# Single-residue changes in a nanobody designed against a SpoVG family protein

The starting design is a 125-residue nanobody (VHH) modelled against a bacterial SpoVG family protein, where it sits across the N-terminal strand and the C-terminal helix.

Target sequence: MVVKIVPNDKANPPGKLADAELHFNDGVLDGLKLIGFAVWERRSGSGRNVTFPARQYSVNGERRSFALLRPIADAASQERVRDLVLQAYAEYEETATEAAS

Starting design: QLQLQESGPGLVKPSETLSLTCTVSGGPVLTGGYFWGWIRQPPGKGLEWIGHIGHALLVNYNPSLENRVTISVDTSKNQFSLKLSSVTAADTAVYYCARRLRRPGRRRRGPVDYRGQGTLVTVSS

This is the structural model for those sequences.
Amino acid sequence: MVVKIVPNDKANPPGKLADAELHFNDGVLDGLKLIGFAVWERRSGSGRNVTFPARQYSVNGERRSFALLRPIADAASQERVRDLVLQAYAEYEETATEAAS
Amino acid sequence: QLQLQESGPGLVKPSETLSLTCTVSGGPVLTGGYFWGWIRQPPGKGLEWIGHIGHALLVNYNPSLENRVTISVDTSKNQFSLKLSSVTAADTAVYYCARRLRRPGRRRRGPVDYRGQGTLVTVSS
Repeated sequence: MVVKIVPNDKANPPGKLADAELHFNDGVLDGLKLIGFAVWERRSGSGRNVTFPARQYSVNGERRSFALLRPIADAASQERVRDLVLQAYAEYEETATEAAS
Repeated sequence: QLQLQESGPGLVKPSETLSLTCTVSGGPVLTGGYFWGWIRQPPGKGLEWIGHIGHALLVNYNPSLENRVTISVDTSKNQFSLKLSSVTAADTAVYYCARRLRRPGRRRRGPVDYRGQGTLVTVSS
């Protein structure tokens, strides 16, 4: 499995730094990718957040979502994926500056 | 100490997929603080960066090649690989696998500290 970062070079949506994808190269998922991760700058400027692929729906006119990649039992499993995507974005930033020159 | 060695076919037909493997010895692939990647030198031209993979499994590709390049890793064999699809004569080059220092600080890729000897891949009908 590898992580692909697709930068958001536009002003919209505000605060979105990138999309992220998980690309699979082994087992039954070989040749498939999971899309819908996004990396965000926090409004306070105190770090970054990752949103997971999610299904969106409305309940009584109120917008809701739930993540499609969910822990079976251990909530730390989702945190490990979040951390991987954040580290991949940090690595991406280091190389993207070089590529622009 | 650390050694990188390219392997794969030296001749590929146009429209087919170029496939190379880099075998790493003297240390584990995907060691933190490094990028692991591919560069090439077409005849009579300078070095061209193809792409790399980091310890966080990030892949980064040269934008001019991005839709034809796949880099993957097999930690059980201590190897990483290049696939370049839909090749033409323009893809004829000496291909190198390389380890590159990661530079925290958001400026540029660090220097290559280990590189393979290179392998010539010729694209010809």

Residues are numbered sequentially along each chain, not by an antibody scheme. In the binder's CDR2, Leu57 and Val59 form backbone hydrogen bonds with target Val3, while Leu58 lies among target Ile5, Ala88, Glu91 and Tyr92. The arginine-rich CDR3 meets target Glu91, Glu94 and Glu98, and framework Glu66 forms a salt bridge with target Lys4. All structures and outcomes come from comparing computer-predicted complexes, not from measurement.

Round 1. Pro104Arg replaces a CDR3 proline that only grazes target Glu94. The modelled interface is essentially unchanged, and the starting design stays. The arginine forms a salt bridge with Glu94, but such a pair may add little if it is exposed to solvent.

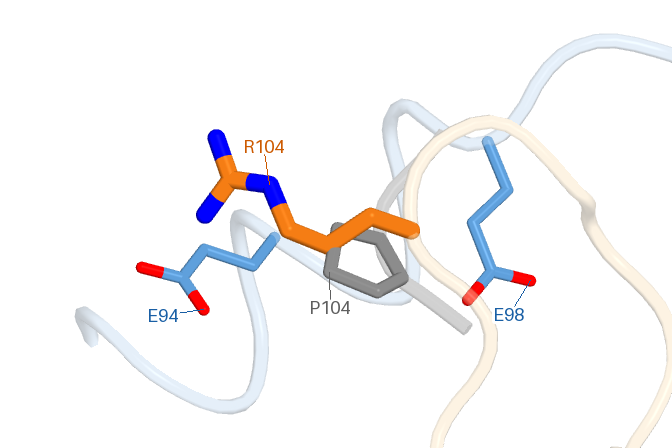
Pro104Arg near target Glu94 and Glu98, with the old binder laid onto the new pose, the old side chain in gray, the new one in orange and target residues in blue. Each close-up shows one of several predicted models, with close polar atoms joined by dashes; the discussion ignores those that don't recur across predictions.

Round 2. Arg109Tyr removes a CDR3 arginine that meets target Glu98 through packing, a salt bridge and a backbone hydrogen bond. The modelled interface holds level, and the change is not kept. The tyrosine rests on target Thr95 instead, while binder Ala56 loses its hydrogen bond to target Glu91 and binder Arg102 its packing on target Glu94. The old contacts with Glu98 appear dispensable.

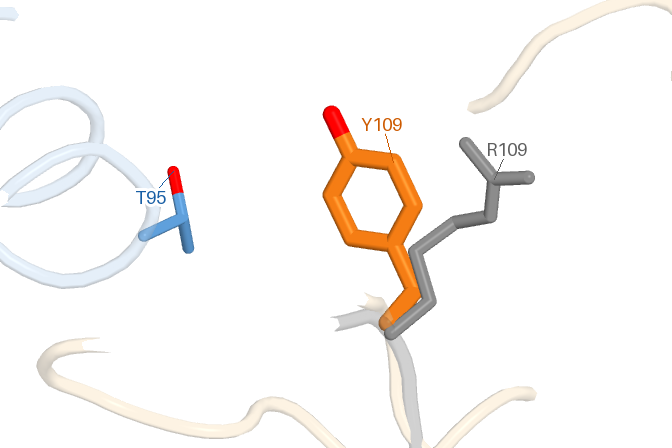
Arg109Tyr beside target Thr95, with the old binder laid onto the new pose.

Round 3. Leu57Phe enlarges a CDR2 residue whose backbone pairs with target Val3. The modelled interface deteriorates, so leucine stays. The variant cannot be placed reliably on the target. Phenylalanine has the same backbone groups, which suggests that its ring fits poorly beside the paired strands.

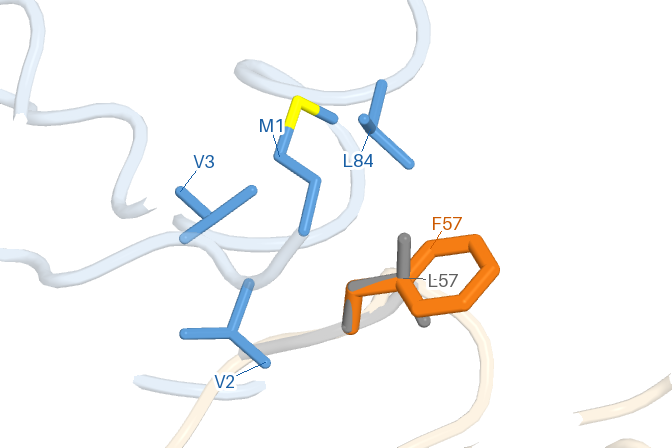
Leu57Phe with target Met1, Val2, Val3 and Leu84.

Round 4. Ala56Ser adds a hydroxyl to a CDR2 residue that lies against target Gln87 and Ala88 and makes a backbone hydrogen bond to target Glu91. The modelled interface improves, making this the best design so far. Serine keeps the backbone bond, packs against Gln87 and Glu91, and adds a second hydrogen bond to Glu91. Binder His55 also gains a bond to that glutamate, although binder Arg102 no longer packs against target Glu94. The extra donors around the Glu91 carboxylate probably account for the gain.

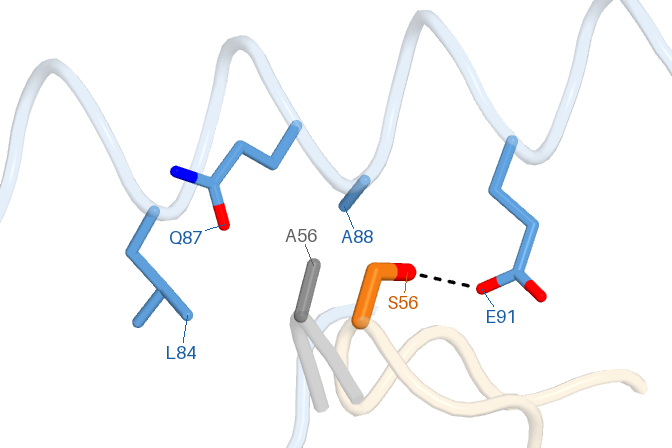
Ala56Ser with target Leu84, Gln87, Ala88 and Glu91.

Round 5. Ser56Gly removes the side chain that now touches target Gln87 and bonds to target Glu91. A large deterioration of the modelled interface follows, and serine is retained. No dependable pose emerges. Alanine also lacks the hydroxyl yet sits on the helix, so glycine probably costs packing or loop rigidity as well.

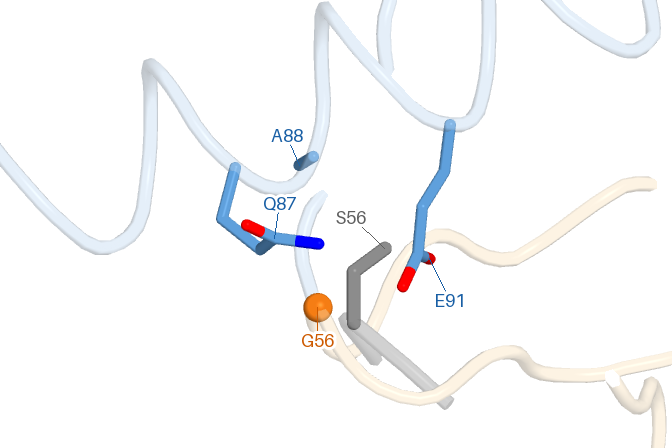
Ser56Gly with target Gln87, Ala88 and Glu91.

Round 6. Pro104Arg is tried again, now alongside Ser56, with the proline still just brushing target Glu94. The modelled interface is about the same, and proline stays. This time the arginine makes only marginal contact with Glu94, so the salt bridge of round 1 seems incidental.

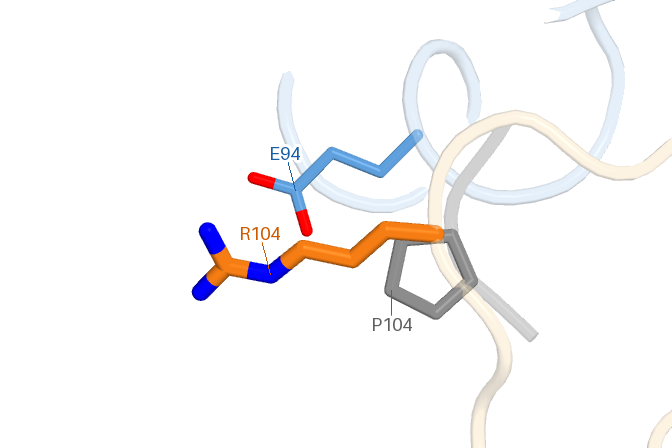
Pro104Arg beside target Glu94.

Round 7. Leu57Glu puts a negative charge on the residue that pairs with the backbone of target Val3. The modelled interface deteriorates sharply, and the change is dropped. The binder's placement becomes uncertain. Together with round 3, this suggests that the position needs a nonpolar side chain of moderate size to support the strand pairing.

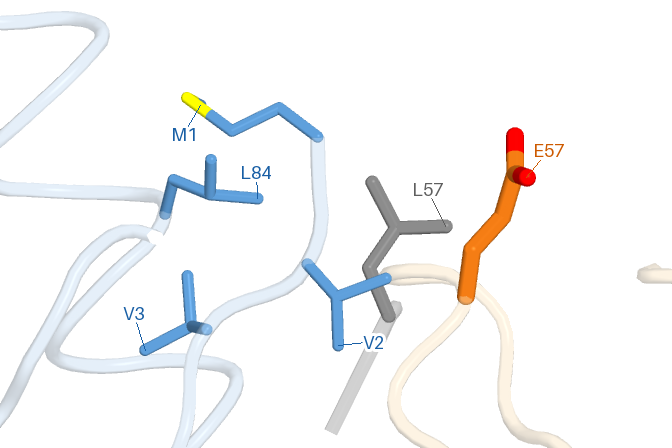
Leu57Glu with target Met1, Val2, Val3 and Leu84.

Round 8. Arg103Lys shortens a basic CDR3 residue in faint contact with target Glu94. It makes no appreciable difference to the modelled interface and is not carried forward. The lysine has equally faint contact with target Glu98, consistent with a peripheral position.

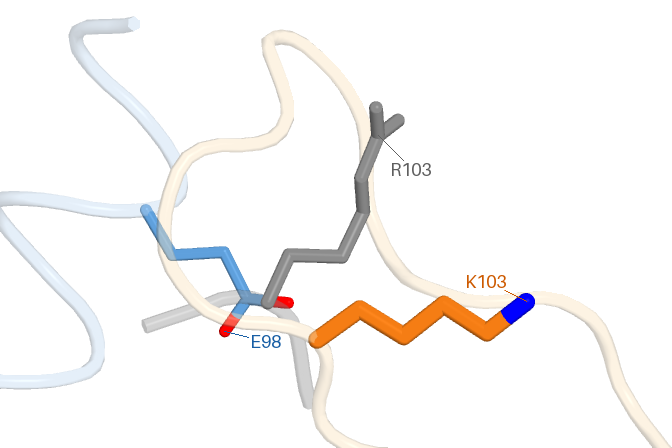
Arg103Lys beside target Glu98.

Round 9. Arg108Lys makes the same exchange further along CDR3, where the arginine skims target Glu98. The modelled interface neither improves nor deteriorates, so arginine remains. Lysine preserves both the charge and the slight contact, which probably explains the tie.

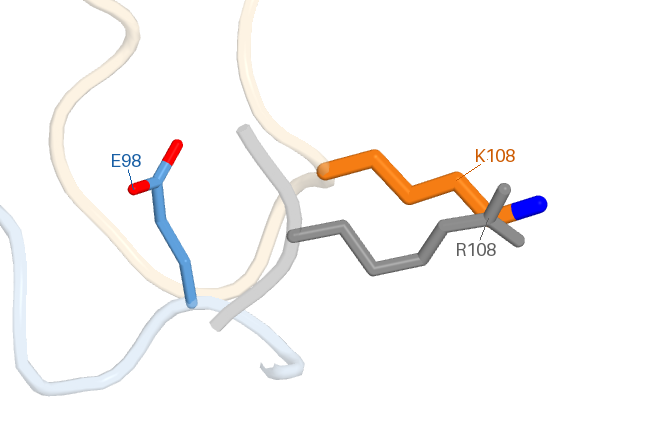
Arg108Lys beside target Glu98.

Round 10. Arg102Ile replaces a CDR3 arginine that forms salt bridges with target Glu91 and Glu94 and leans on target Thr95. The modelled interface deteriorates severely, and the change is discarded. The prediction gives no trustworthy pose. A short, uncharged side chain cannot pair with either glutamate, and that loss is the likely cause.

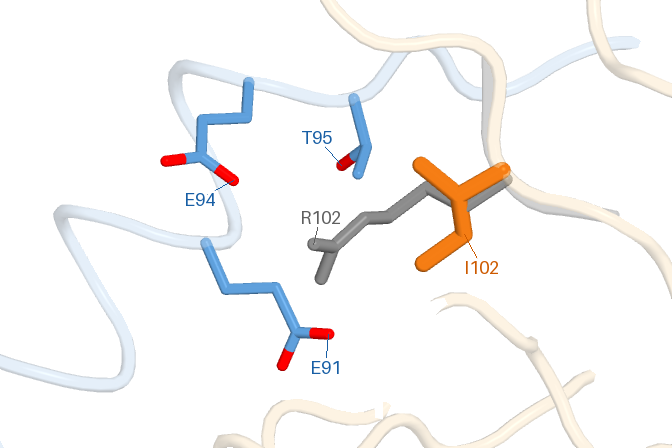
Arg102Ile with target Glu91, Glu94 and Thr95, the variant laid onto the earlier design's pose.

Round 11. Gly54His adds a side chain at a CDR2 position that hardly reaches target Glu91. The modelled interface deteriorates by a wide margin, so glycine stays. The histidine packs against Glu91, and so does binder Arg102, but the hydrogen bonds from binder His55 and Ser56 to that glutamate all disappear. The ring probably crowds the carboxylate away from its donors.

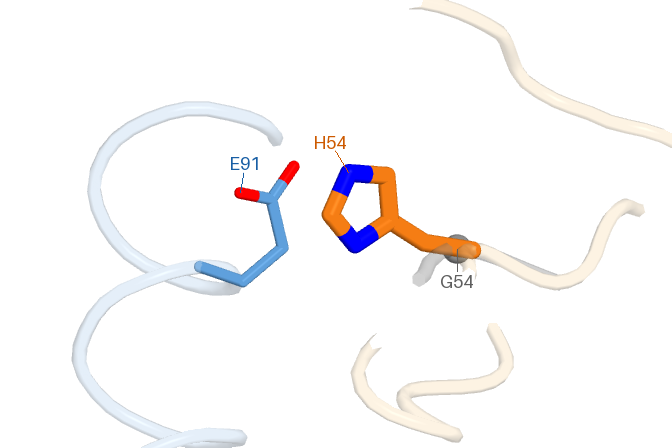
Gly54His beside target Glu91.

Round 12. Arg109Leu removes the charge from a residue that, in the best design so far, lies against target Glu98. The modelled interface stays much as it was, and the change is set aside. Leucine scarcely contacts Glu98, while binder Ser56 gains packing on target Ala88. As with tyrosine, the charge at this position seems unnecessary.

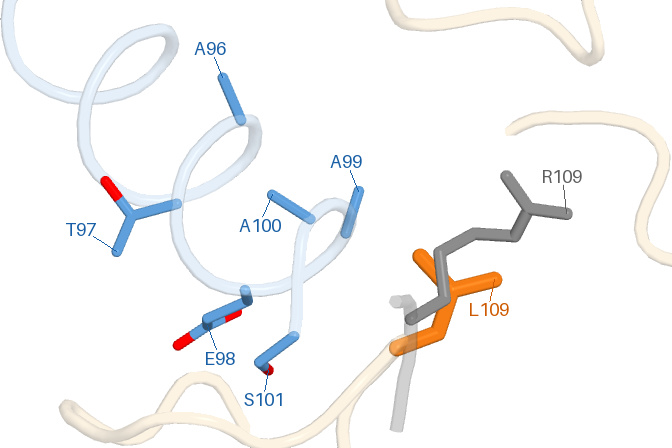
Arg109Leu with target residues Ala96 through Ser101.

Round 13. Phe35Asn exchanges a CDR1 ring resting on target Thr95 for a small amide. The modelled interface shows little change, and phenylalanine remains. Asparagine only grazes target Glu91, and binder His55 loses its hydrogen bond to that residue. Neither this bond nor the ring's packing appears essential here.

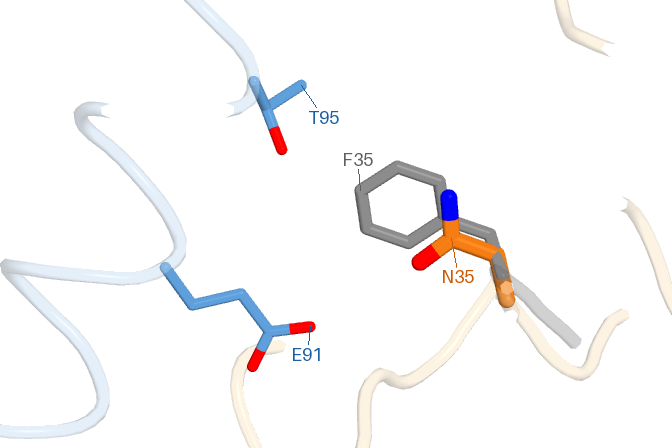
Phe35Asn with target Glu91 and Thr95.

Round 14. Arg100Ser shrinks a CDR3 residue that has no consistent contact with the target. The modelled interface improves, and Ser100 joins Ser56 in the best design so far. Serine has no consistent contact either, so the contacts do not explain the result. An indirect effect on the shape of CDR3 is possible.

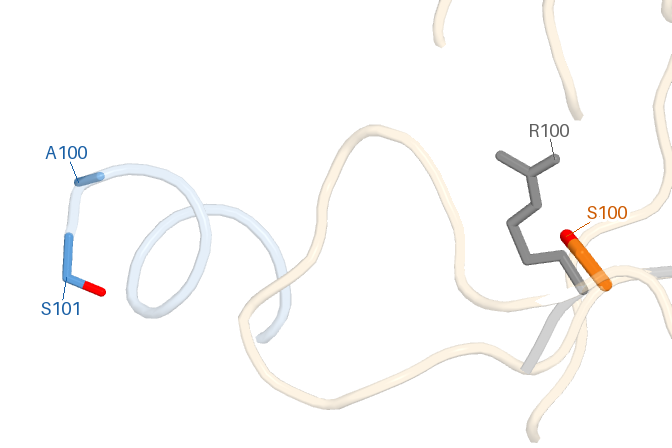
The binder's Arg100Ser with target Ala100 and Ser101.

Round 15. Pro104His replaces the proline, which now lightly touches target Glu94 and Thr95. The result is a comparable modelled interface, and the change is not adopted. Histidine makes no lasting contact with the target. Since proline, arginine and histidine fare alike, this side chain probably contributes little.

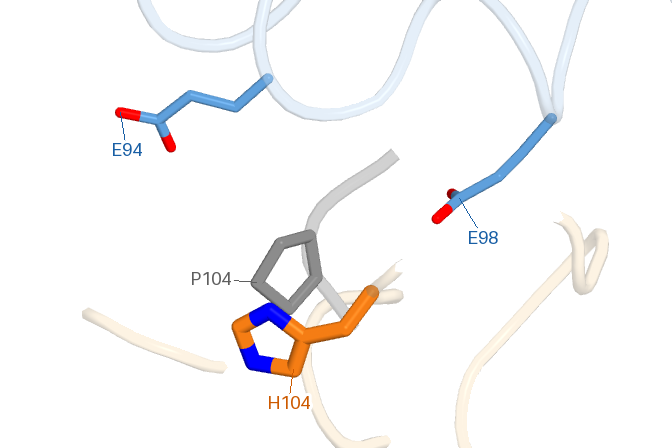
Pro104His with target Glu94 and Glu98.

Round 16. Arg102Lys alters the residue that forms salt bridges with target Glu91 and Glu94 and now packs against target Glu91 and Thr95. With this change the modelled interface improves, and lysine is carried forward. It keeps both salt bridges and the Glu91 packing but leaves Thr95, while binder His55 gains a backbone hydrogen bond to Glu91. Unlike isoleucine, lysine retains the charge, and its smaller tip may let CDR2 settle more closely around the glutamate.

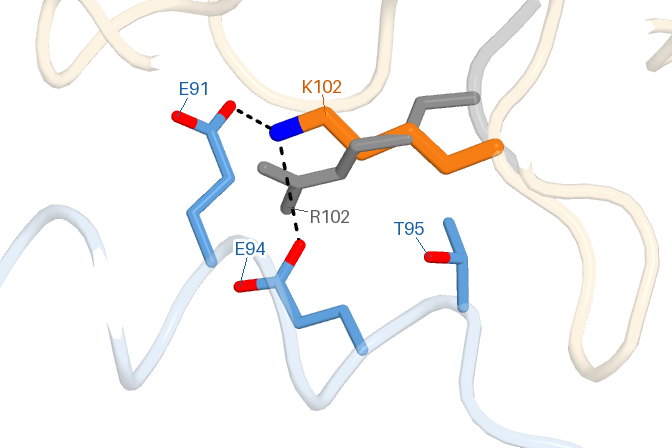
Arg102Lys with target Glu91, Glu94 and Thr95.

Round 17. Ser56Asp places a carboxylate where serine touches target Gln87 and makes two hydrogen bonds to target Glu91. The modelled interface deteriorates greatly, and serine is kept. The variant has no reliable placement. A charged aspartate side chain cannot donate a hydrogen bond and probably repels Glu91.

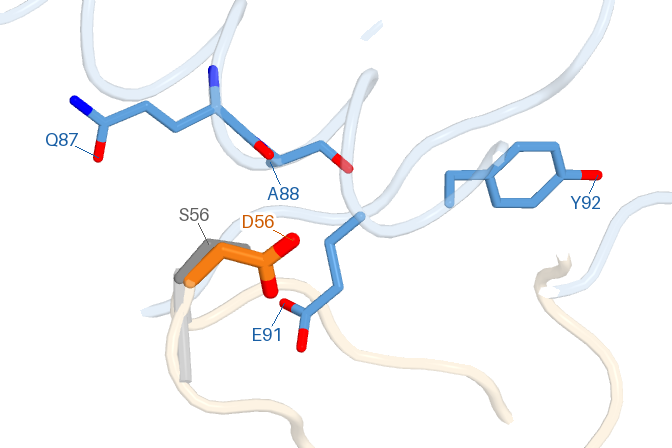
Ser56Asp with target Gln87, Ala88, Glu91 and Tyr92, the variant laid onto the earlier design's pose.

The best design overall comes from round 16 and carries Ala56Ser, Arg100Ser and Arg102Lys. Its modelled interface is far better than that of the starting design and is predicted with confidence.

Final design: QLQLQESGPGLVKPSETLSLTCTVSGGPVLTGGYFWGWIRQPPGKGLEWIGHIGHSLLVNYNPSLENRVTISVDTSKNQFSLKLSSVTAADTAVYYCARSLKRPGRRRRGPVDYRGQGTLVTVSS

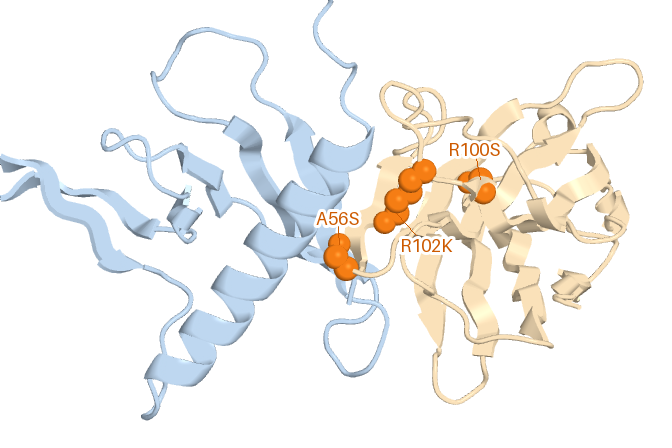
The final complex, with the target in pale blue, the binder in pale orange and the side chains that differ from the start as orange spheres.

The predictions favor a binder that pairs with the target's N-terminal strand and surrounds Glu91 on its helix. Along the strand, binder Leu57 and Val59 bond to the backbone of target Val3, and position 57 prefers leucine to phenylalanine and especially to glutamate. The nonpolar packing of binder Ile53 and Leu58 and the salt bridge from binder Glu66 to target Lys4 appear in both the starting and final models, although no round tests them.

Around target Glu91, the predictions favor a small hydrogen-bond donor, serine, at binder position 56 and the space left by glycine at 54. They also favor a positive charge at 102 that reaches both target Glu91 and Glu94, with lysine ahead of arginine. Serine is preferred to arginine at binder position 100 for reasons that remain unclear, while positions 35, 103, 104, 108 and 109 tolerate the changes tried. Near the helix, the models argue against glycine or an acid at 56, a bulky residue such as histidine at 54, and loss of the charge at 102.